The starting design is a 69-residue minibinder that lays two helices against a thioredoxin family protein from Bacteroidota.

Target: MNPNWQELKAVGELPEIVLKSAERPQILFKHSTRCSISTMALNRLMKLDYAFFAQADFYYLDLIAHRDVSAAIADTFDVHHESPQVVVVMNGEATYDASHMEINVAELMTETARNS

Starting design: QLTPNQRFQRRLRKYLAWLRGLVAAYKASKGDKKKQAALRAKITAFIKFIRTQIAKNEEAEAERKKQQQ

Here is the predicted structure of the unmutated complex.
């Protein structure tokens, strides 16, 4: 497992993520630990070629444990909540999101590389 | 449903609330020079970020008005 993933546990972490998003993409994965679709999506994301993401920060969020953080992401970035969901934040805005079976590694890589 | 500018104004209010929180943390860290220096740098960076976001929103609003003509 790539050690670059960080757990997002508190609403108070969002300001730093927003600030960092001006310099490098911030990739937020909303994980439902009781959902096999979410676990499959997480496993695919864990296999990413990190040479392409050397300049991005990765976070996973346990949705069941931190519903307040999930709500804050949706409110802050104007992205309708889904589970599982990946959100790419650049310059304080969500530039890409995908949910459920639409979570696609190749598309994520393409959209993360765009607009730095 | 909110307009793009209304969505930005909501986001701006959240940024300003976060900035107030950083300033409060800075004041609460009196006597810890390392923590205060780190918070001052973060506050400075976040103010610059907010100013950039305001300028981008103003440009986007001006462009939308042109396209409505």
């Amino acid at each position: 497992m790539n050690p670059n993933w960080q757990e997002l546990k508190a609403v108070g972490e969002l300001p730093e993520i927003v600030l960092k998003s001006a310099e490098r993409p911030q990739i937020l994965f909303k994980h439902s630990t009781r959902c096999s679709i979410s676990t499959m999506a997480l496993n695919r994301l864990m296999k990413l070629d990190y040479a392409f993401f050397a300049q991005a920060d990765f976070y996973y969020l346990d949705l069941i444990a931190h519903r307040d953080v999930s709500a804050a992401i949706a409110d802050t970035f104007d992205v309708h909540h889904e589970s599982p969901q990946v959100v790419v934040v650049m310059n304080g805005e969500a530039t890409y999101d995908a949910s459920h079976m639409e979570i696609n590694v190749a598309e994520l890589m393409t959209e993360t590389a765009r607009n730095s | 449903q909110l307009t793009p500018n209304q969505r930005f104004q909501r986001r701006l209010r959240k940024y300003l609330a976060w900035l107030r929180g950083l300033v409060a943390a800075y004041k609460a860290s009196k006597g810890d020079k390392k923590k205060q220096a780190a918070l001052r740098a973060k506050i400075t960076a976040f103010i610059k970020f907010i100013r950039t976001q305001i300028a981008k929103n103003e440009e986007a609003e001006a462009e939308r008005k042109k396209q409505q003509q």

The binder's first helix brings Arg10, Arg11 and Lys14 to an acidic patch made of the target's Asp75, Asp78 and Glu93. Further along, its Tyr15 and Trp18 join Ala45, Phe46 and Phe49 of the second helix in covering a mostly nonpolar surface, centred on the target helix bearing Pro15, Val18, Leu19 and Ala22 and bordered by the loop at Asn91 and Gly92.

All structures here are predicted, and every change in binding is a computational model's assessment of them, not a measurement. Each mutant alters the binder and is compared with the working design, the best one so far.

## Mutant 1: R11E

R11E ranks far worse and is dropped. Arg11 forms salt bridges with the target's Asp78 and Glu93, whereas the glutamate version cannot be placed reliably on the target. Reversing the charge probably turns attraction into repulsion.

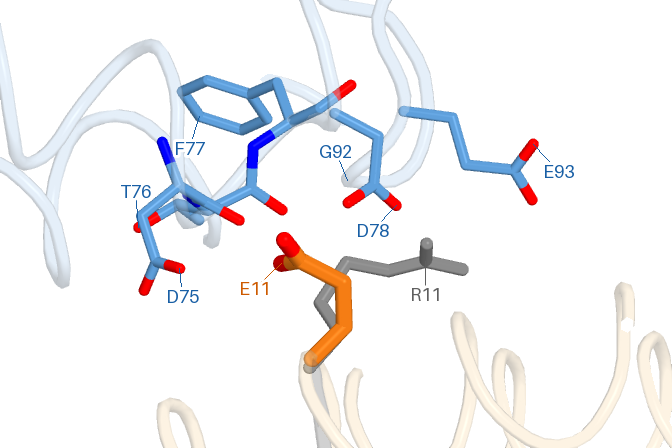
R11E laid onto the earlier pose near Asp78 and Glu93, with the old side chain gray, the new one orange and target residues blue. Throughout, dashed lines are the polar contacts of just the one model drawn; the discussion ignores those that don't recur across predictions.

## Mutant 2: W18T

W18T comes out behind in the prediction, so tryptophan stays. Trp18 rests against the target's Leu14, Pro15, Val18 and Thr76, and with threonine the binding mode becomes uncertain. A short, partly polar side chain presumably covers too little of this surface.

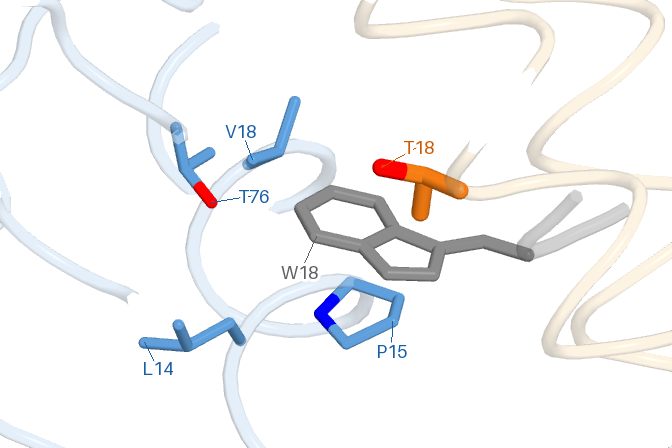
W18T beside the target's Leu14, Pro15, Val18 and Thr76.

## Mutant 3: R10A

With R10A the design ranks worse, and the mutation is discarded. Arg10 pairs with the target's Asp75 and Asp78. Alanine has neither the charge nor the reach to do so, which may be why no dependable complex emerges.

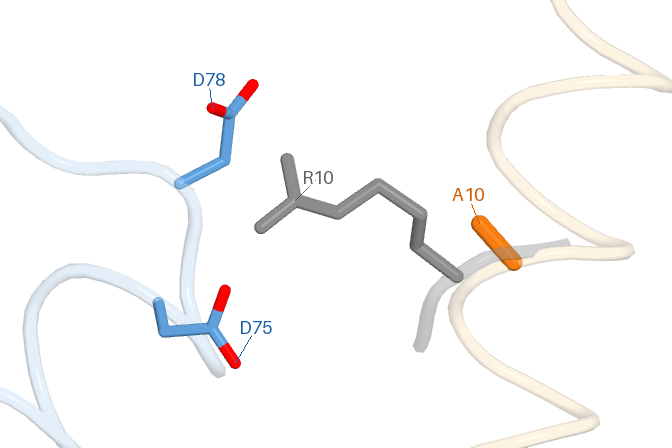
R10A near the target's Asp75 and Asp78.

## Mutant 4: F46I

F46I ranks better and becomes the working design. Both side chains lie against the target's Leu19. Elsewhere, packing is lost between binder Arg7 and target Asp78, binder Trp18 and target Leu14, and binder Ala45 and target Leu19. The contacts therefore do not explain the gain, though a compact aliphatic group may fit here more comfortably than a flat ring.

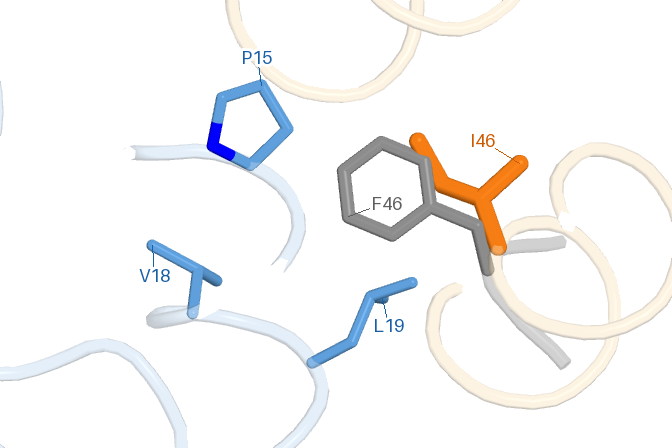
F46I with the target's Pro15, Val18 and Leu19.

## Mutant 5: W18N

The prediction puts W18N far behind, and it is set aside. Trp18 now covers the target's Pro15, Val18 and Thr76, while the asparagine mutant finds no convincing position. As with threonine, a small polar group seems a poor partner for this patch, since burying an amide costs it its hydrogen bonds to water.

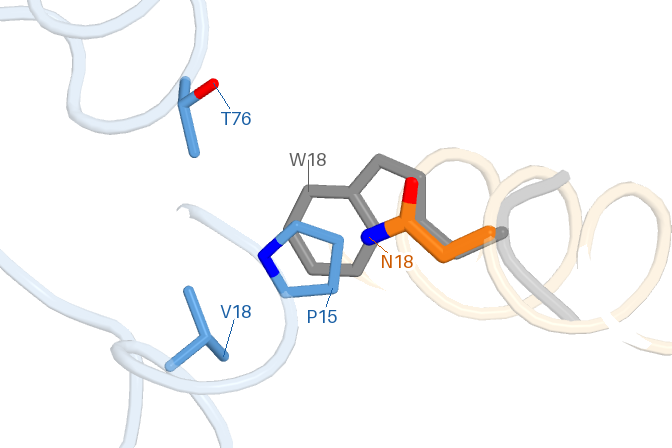
W18N overlaid on the earlier pose, by the target's Pro15, Val18 and Thr76.

## Mutant 6: Y15H

Y15H ranks far worse and is not kept. Tyr15 leans on the target's Val18, and with histidine the model is unsure how the proteins meet. Histidine is aromatic too, but its smaller, more polar ring probably offers too little nonpolar surface.

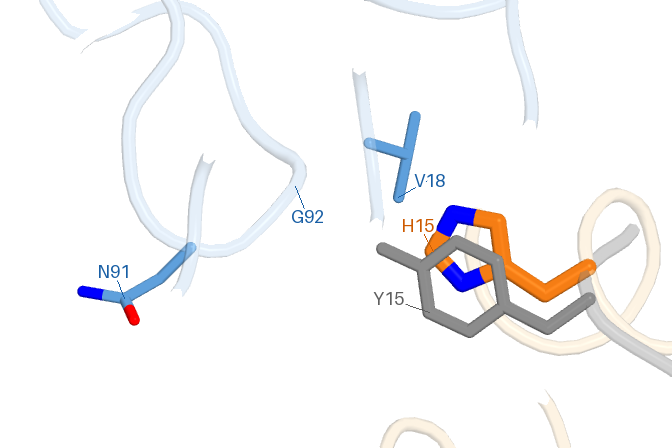
Y15H next to the target's Val18, Asn91 and Gly92.

## Mutant 7: F49Y

F49Y comes out far behind, leaving the working design unchanged. Phe49 sits against the target's Val18, Leu19 and Ala22, and the tyrosine version has no trustworthy placement. The only difference is a hydroxyl, which may crowd the site or be buried without a hydrogen-bond partner.

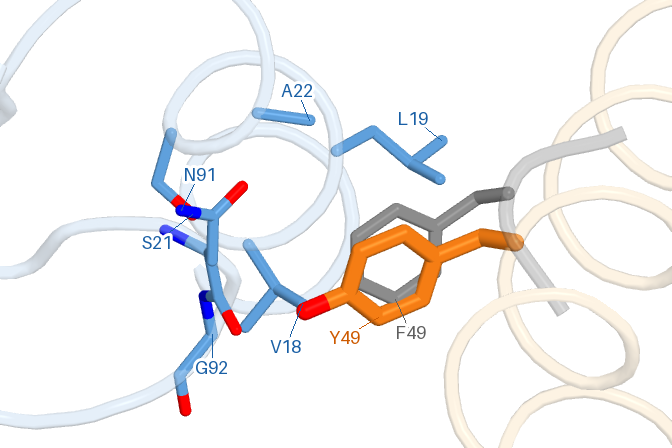
F49Y among the target's Val18, Leu19, Ala22 and nearby residues.

## Mutant 8: I46V

I46V ranks worse, so isoleucine remains. Ile46 packs against the target's Leu19, but valine, one carbon smaller, only grazes it. Taken with phenylalanine, this suggests a size optimum: the position favors a compact side chain that still spans the gap.

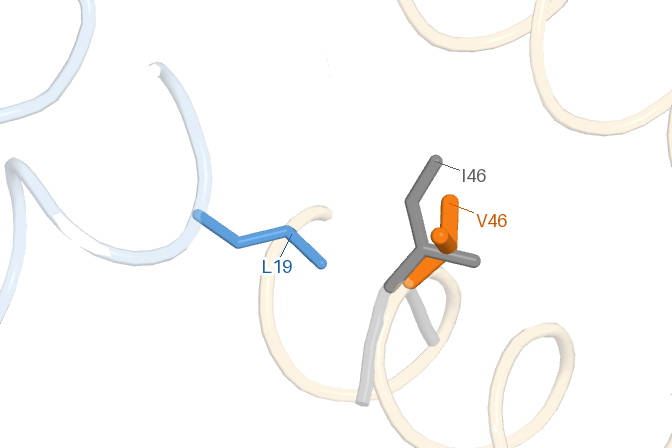
I46V opposite the target's Leu19.

## Mutant 9: A41K

A41K comes out about level and is not carried forward. Neither alanine nor lysine keeps up a contact with the target. An added positive charge apparently does little when it has no partner within reach.

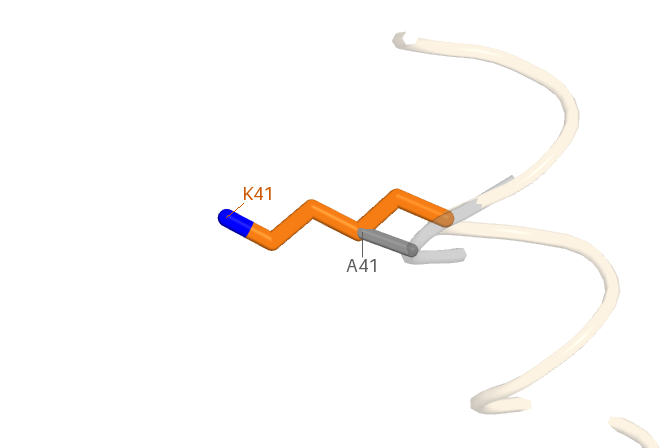
A41K, with no target residue close enough to be drawn.

## Mutant 10: R11Y

R11Y ranks far worse, and arginine is retained. In the working design, Arg11 both lies against the target's Glu93 and forms a salt bridge with it. With tyrosine, the arrangement of the complex is left in doubt. A neutral ring falls far behind just as glutamate does, suggesting that the positive charge itself matters, beyond avoiding repulsion.

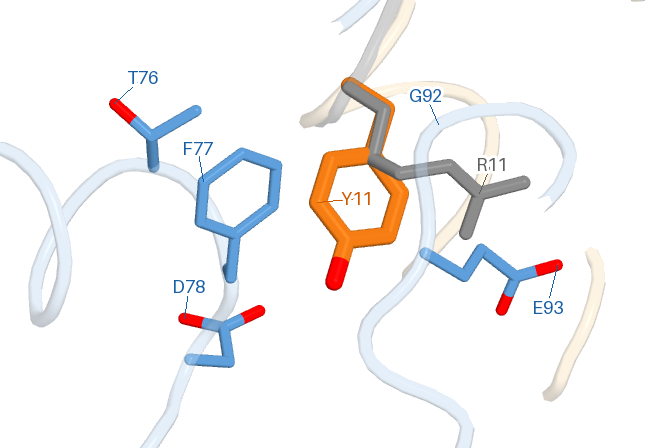
R11Y superimposed on the earlier pose, near the target's Asp78, Gly92 and Glu93.

## Mutant 11: Y15W

Y15W comes out ahead in the prediction and joins F46I in the working design. Tyrosine packs against the target's Val18, and tryptophan keeps that contact while extending onto Gly92. Binder Lys14 also gains a salt bridge to target Asp78, and binder Gln53 settles against target Asn91.

Glycine has no side chain, so a broad ring can lie close to its backbone. The order of histidine, tyrosine and tryptophan fits a preference for more aromatic surface here.

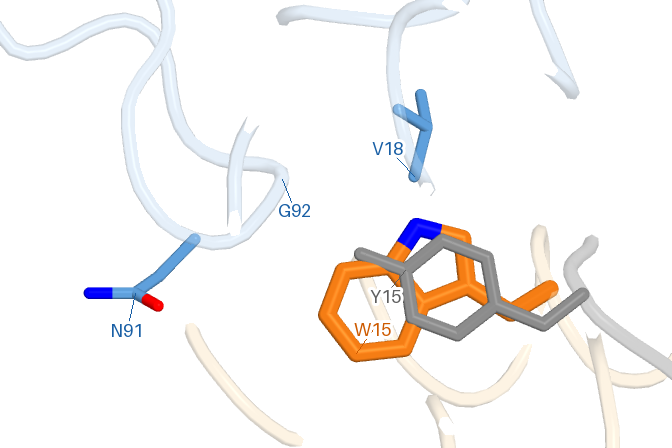
Y15W beside the target's Val18, Asn91 and Gly92.

## Mutant 12: F49Y

F49Y, now combined with Trp15, again ranks far worse and is dropped. Phe49 touches the target's Val18, Leu19, Ala22 and Asn91, and tyrosine leaves the docking unresolved. The same result in two backgrounds strengthens the inference that this spot does not accommodate the hydroxyl.

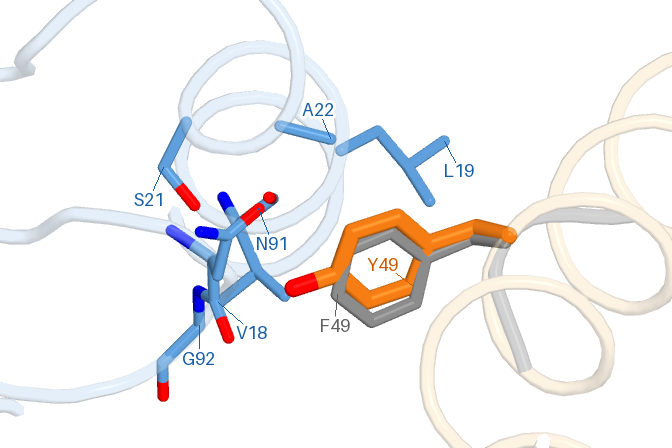
F49Y laid onto the earlier pose, around the target's Val18, Leu19, Ala22 and Asn91.

## Mutant 13: R10K

R10K falls behind in the prediction, so Arg10 stays. Lysine preserves the salt bridge to the target's Asp78, but the binder's Lys14 loses its own bridge to that residue. Since alanine also ranks worse, both charge and geometry may count. Arginine's flat guanidinium group can hydrogen-bond to a carboxylate in ways lysine's amine cannot.

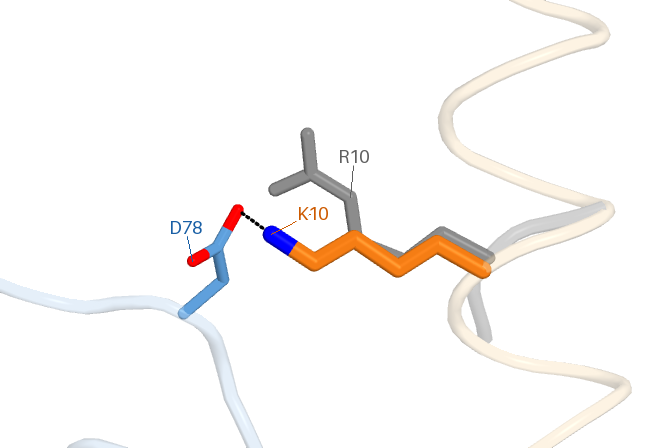
R10K facing the target's Asp78.

## Mutant 14: W18L

W18L ranks better and is adopted into the working design. Leucine touches the same target residues as tryptophan, namely Pro15, Val18 and Thr76, but its neighbors adjust. Binder Arg10 now packs against target Asp78, and binder Lys14 switches its salt bridge from Asp78 to Asp75. Binder Trp15 gives up target Val18 and gains a hydrogen bond to the backbone of Gly92, while binder Gln53 leaves target Asn91.

A leaner side chain may let the helix seat differently. Threonine and asparagine are also smaller than tryptophan, so the benefit seems to depend on keeping nonpolar character and enough reach.

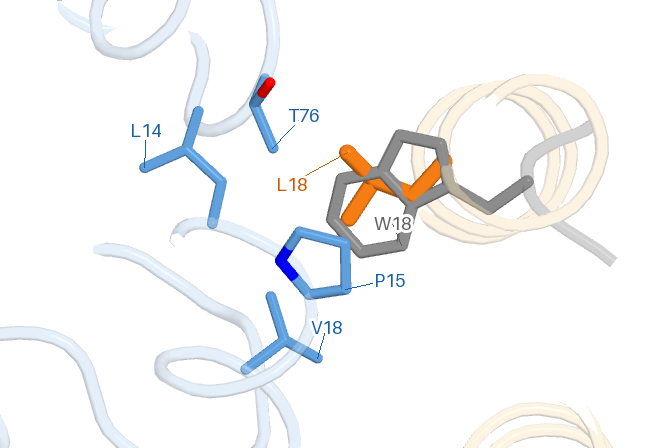
W18L with the target's Leu14, Pro15, Val18 and Thr76.

## Mutant 15: L18I

L18I comes out behind, and leucine is kept. Isoleucine still meets the target's Pro15 and Thr76 but misses Val18, and the binder's Ile46 loses touch with Pro15. The two residues are isomers, which points to shape. Isoleucine, like threonine, branches next to the backbone, whereas leucine carries its branch further out toward the target.

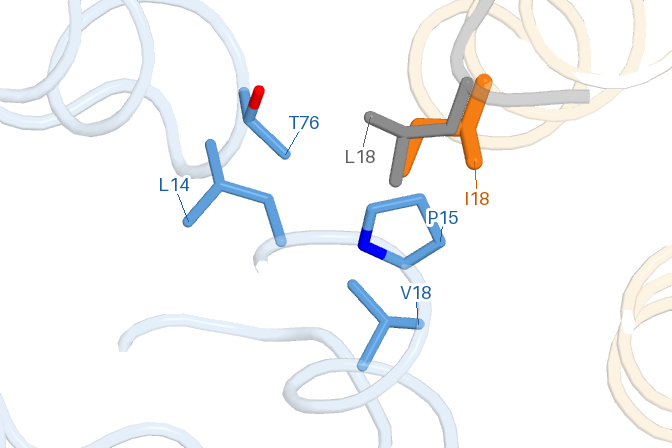
L18I against the target's Leu14, Pro15, Val18 and Thr76.

## Mutant 16: L22G

L22G ranks far worse and is discarded. Leu22 rests on the target's Pro15, and glycine makes no lasting contact. Glycine also tends to destabilize helices, so the penalty may reflect both lost packing and a looser first helix.

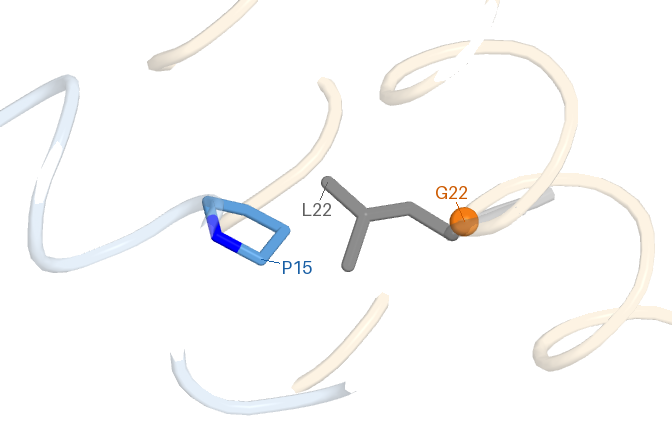
L22G near the target's Pro15.

## The resulting design

The best design overall is mutant 14, carrying F46I, Y15W and W18L. It ranks far better than the start, and its interface is predicted with confidence.

Final design: QLTPNQRFQRRLRKWLALLRGLVAAYKASKGDKKKQAALRAKITAIIKFIRTQIAKNEEAEAERKKQQQ

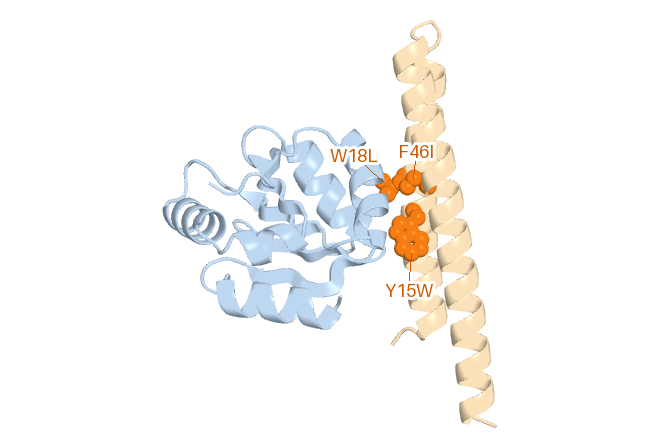
The final complex, with the target pale blue, the binder pale orange and side chains that differ from the start as orange spheres.

## What this target wants

At the acidic patch, the predictions favor positive side chains on the binder: Arg10 for the target's Asp78 and Arg11 for its Glu93. Binder Lys14 pairs with target Asp75, though no mutant tests it.

On the nonpolar surface, they favor fit over sheer bulk. The binder does best with a broad tryptophan at 15 over the target's Gly92, leucine at 18 against Pro15, Val18 and Thr76, and leucine at 22 on Pro15. On its second helix, isoleucine at 46 reaches the target's Pro15 and Leu19, and phenylalanine at 49 covers Val18, Ala22 and Asn91.

The predictions disfavor replacing either arginine, even with lysine at 10. They also disfavor histidine at 15, small polar residues or isoleucine at 18, glycine at 22, valine at 46 and a hydroxyl on the ring at 49.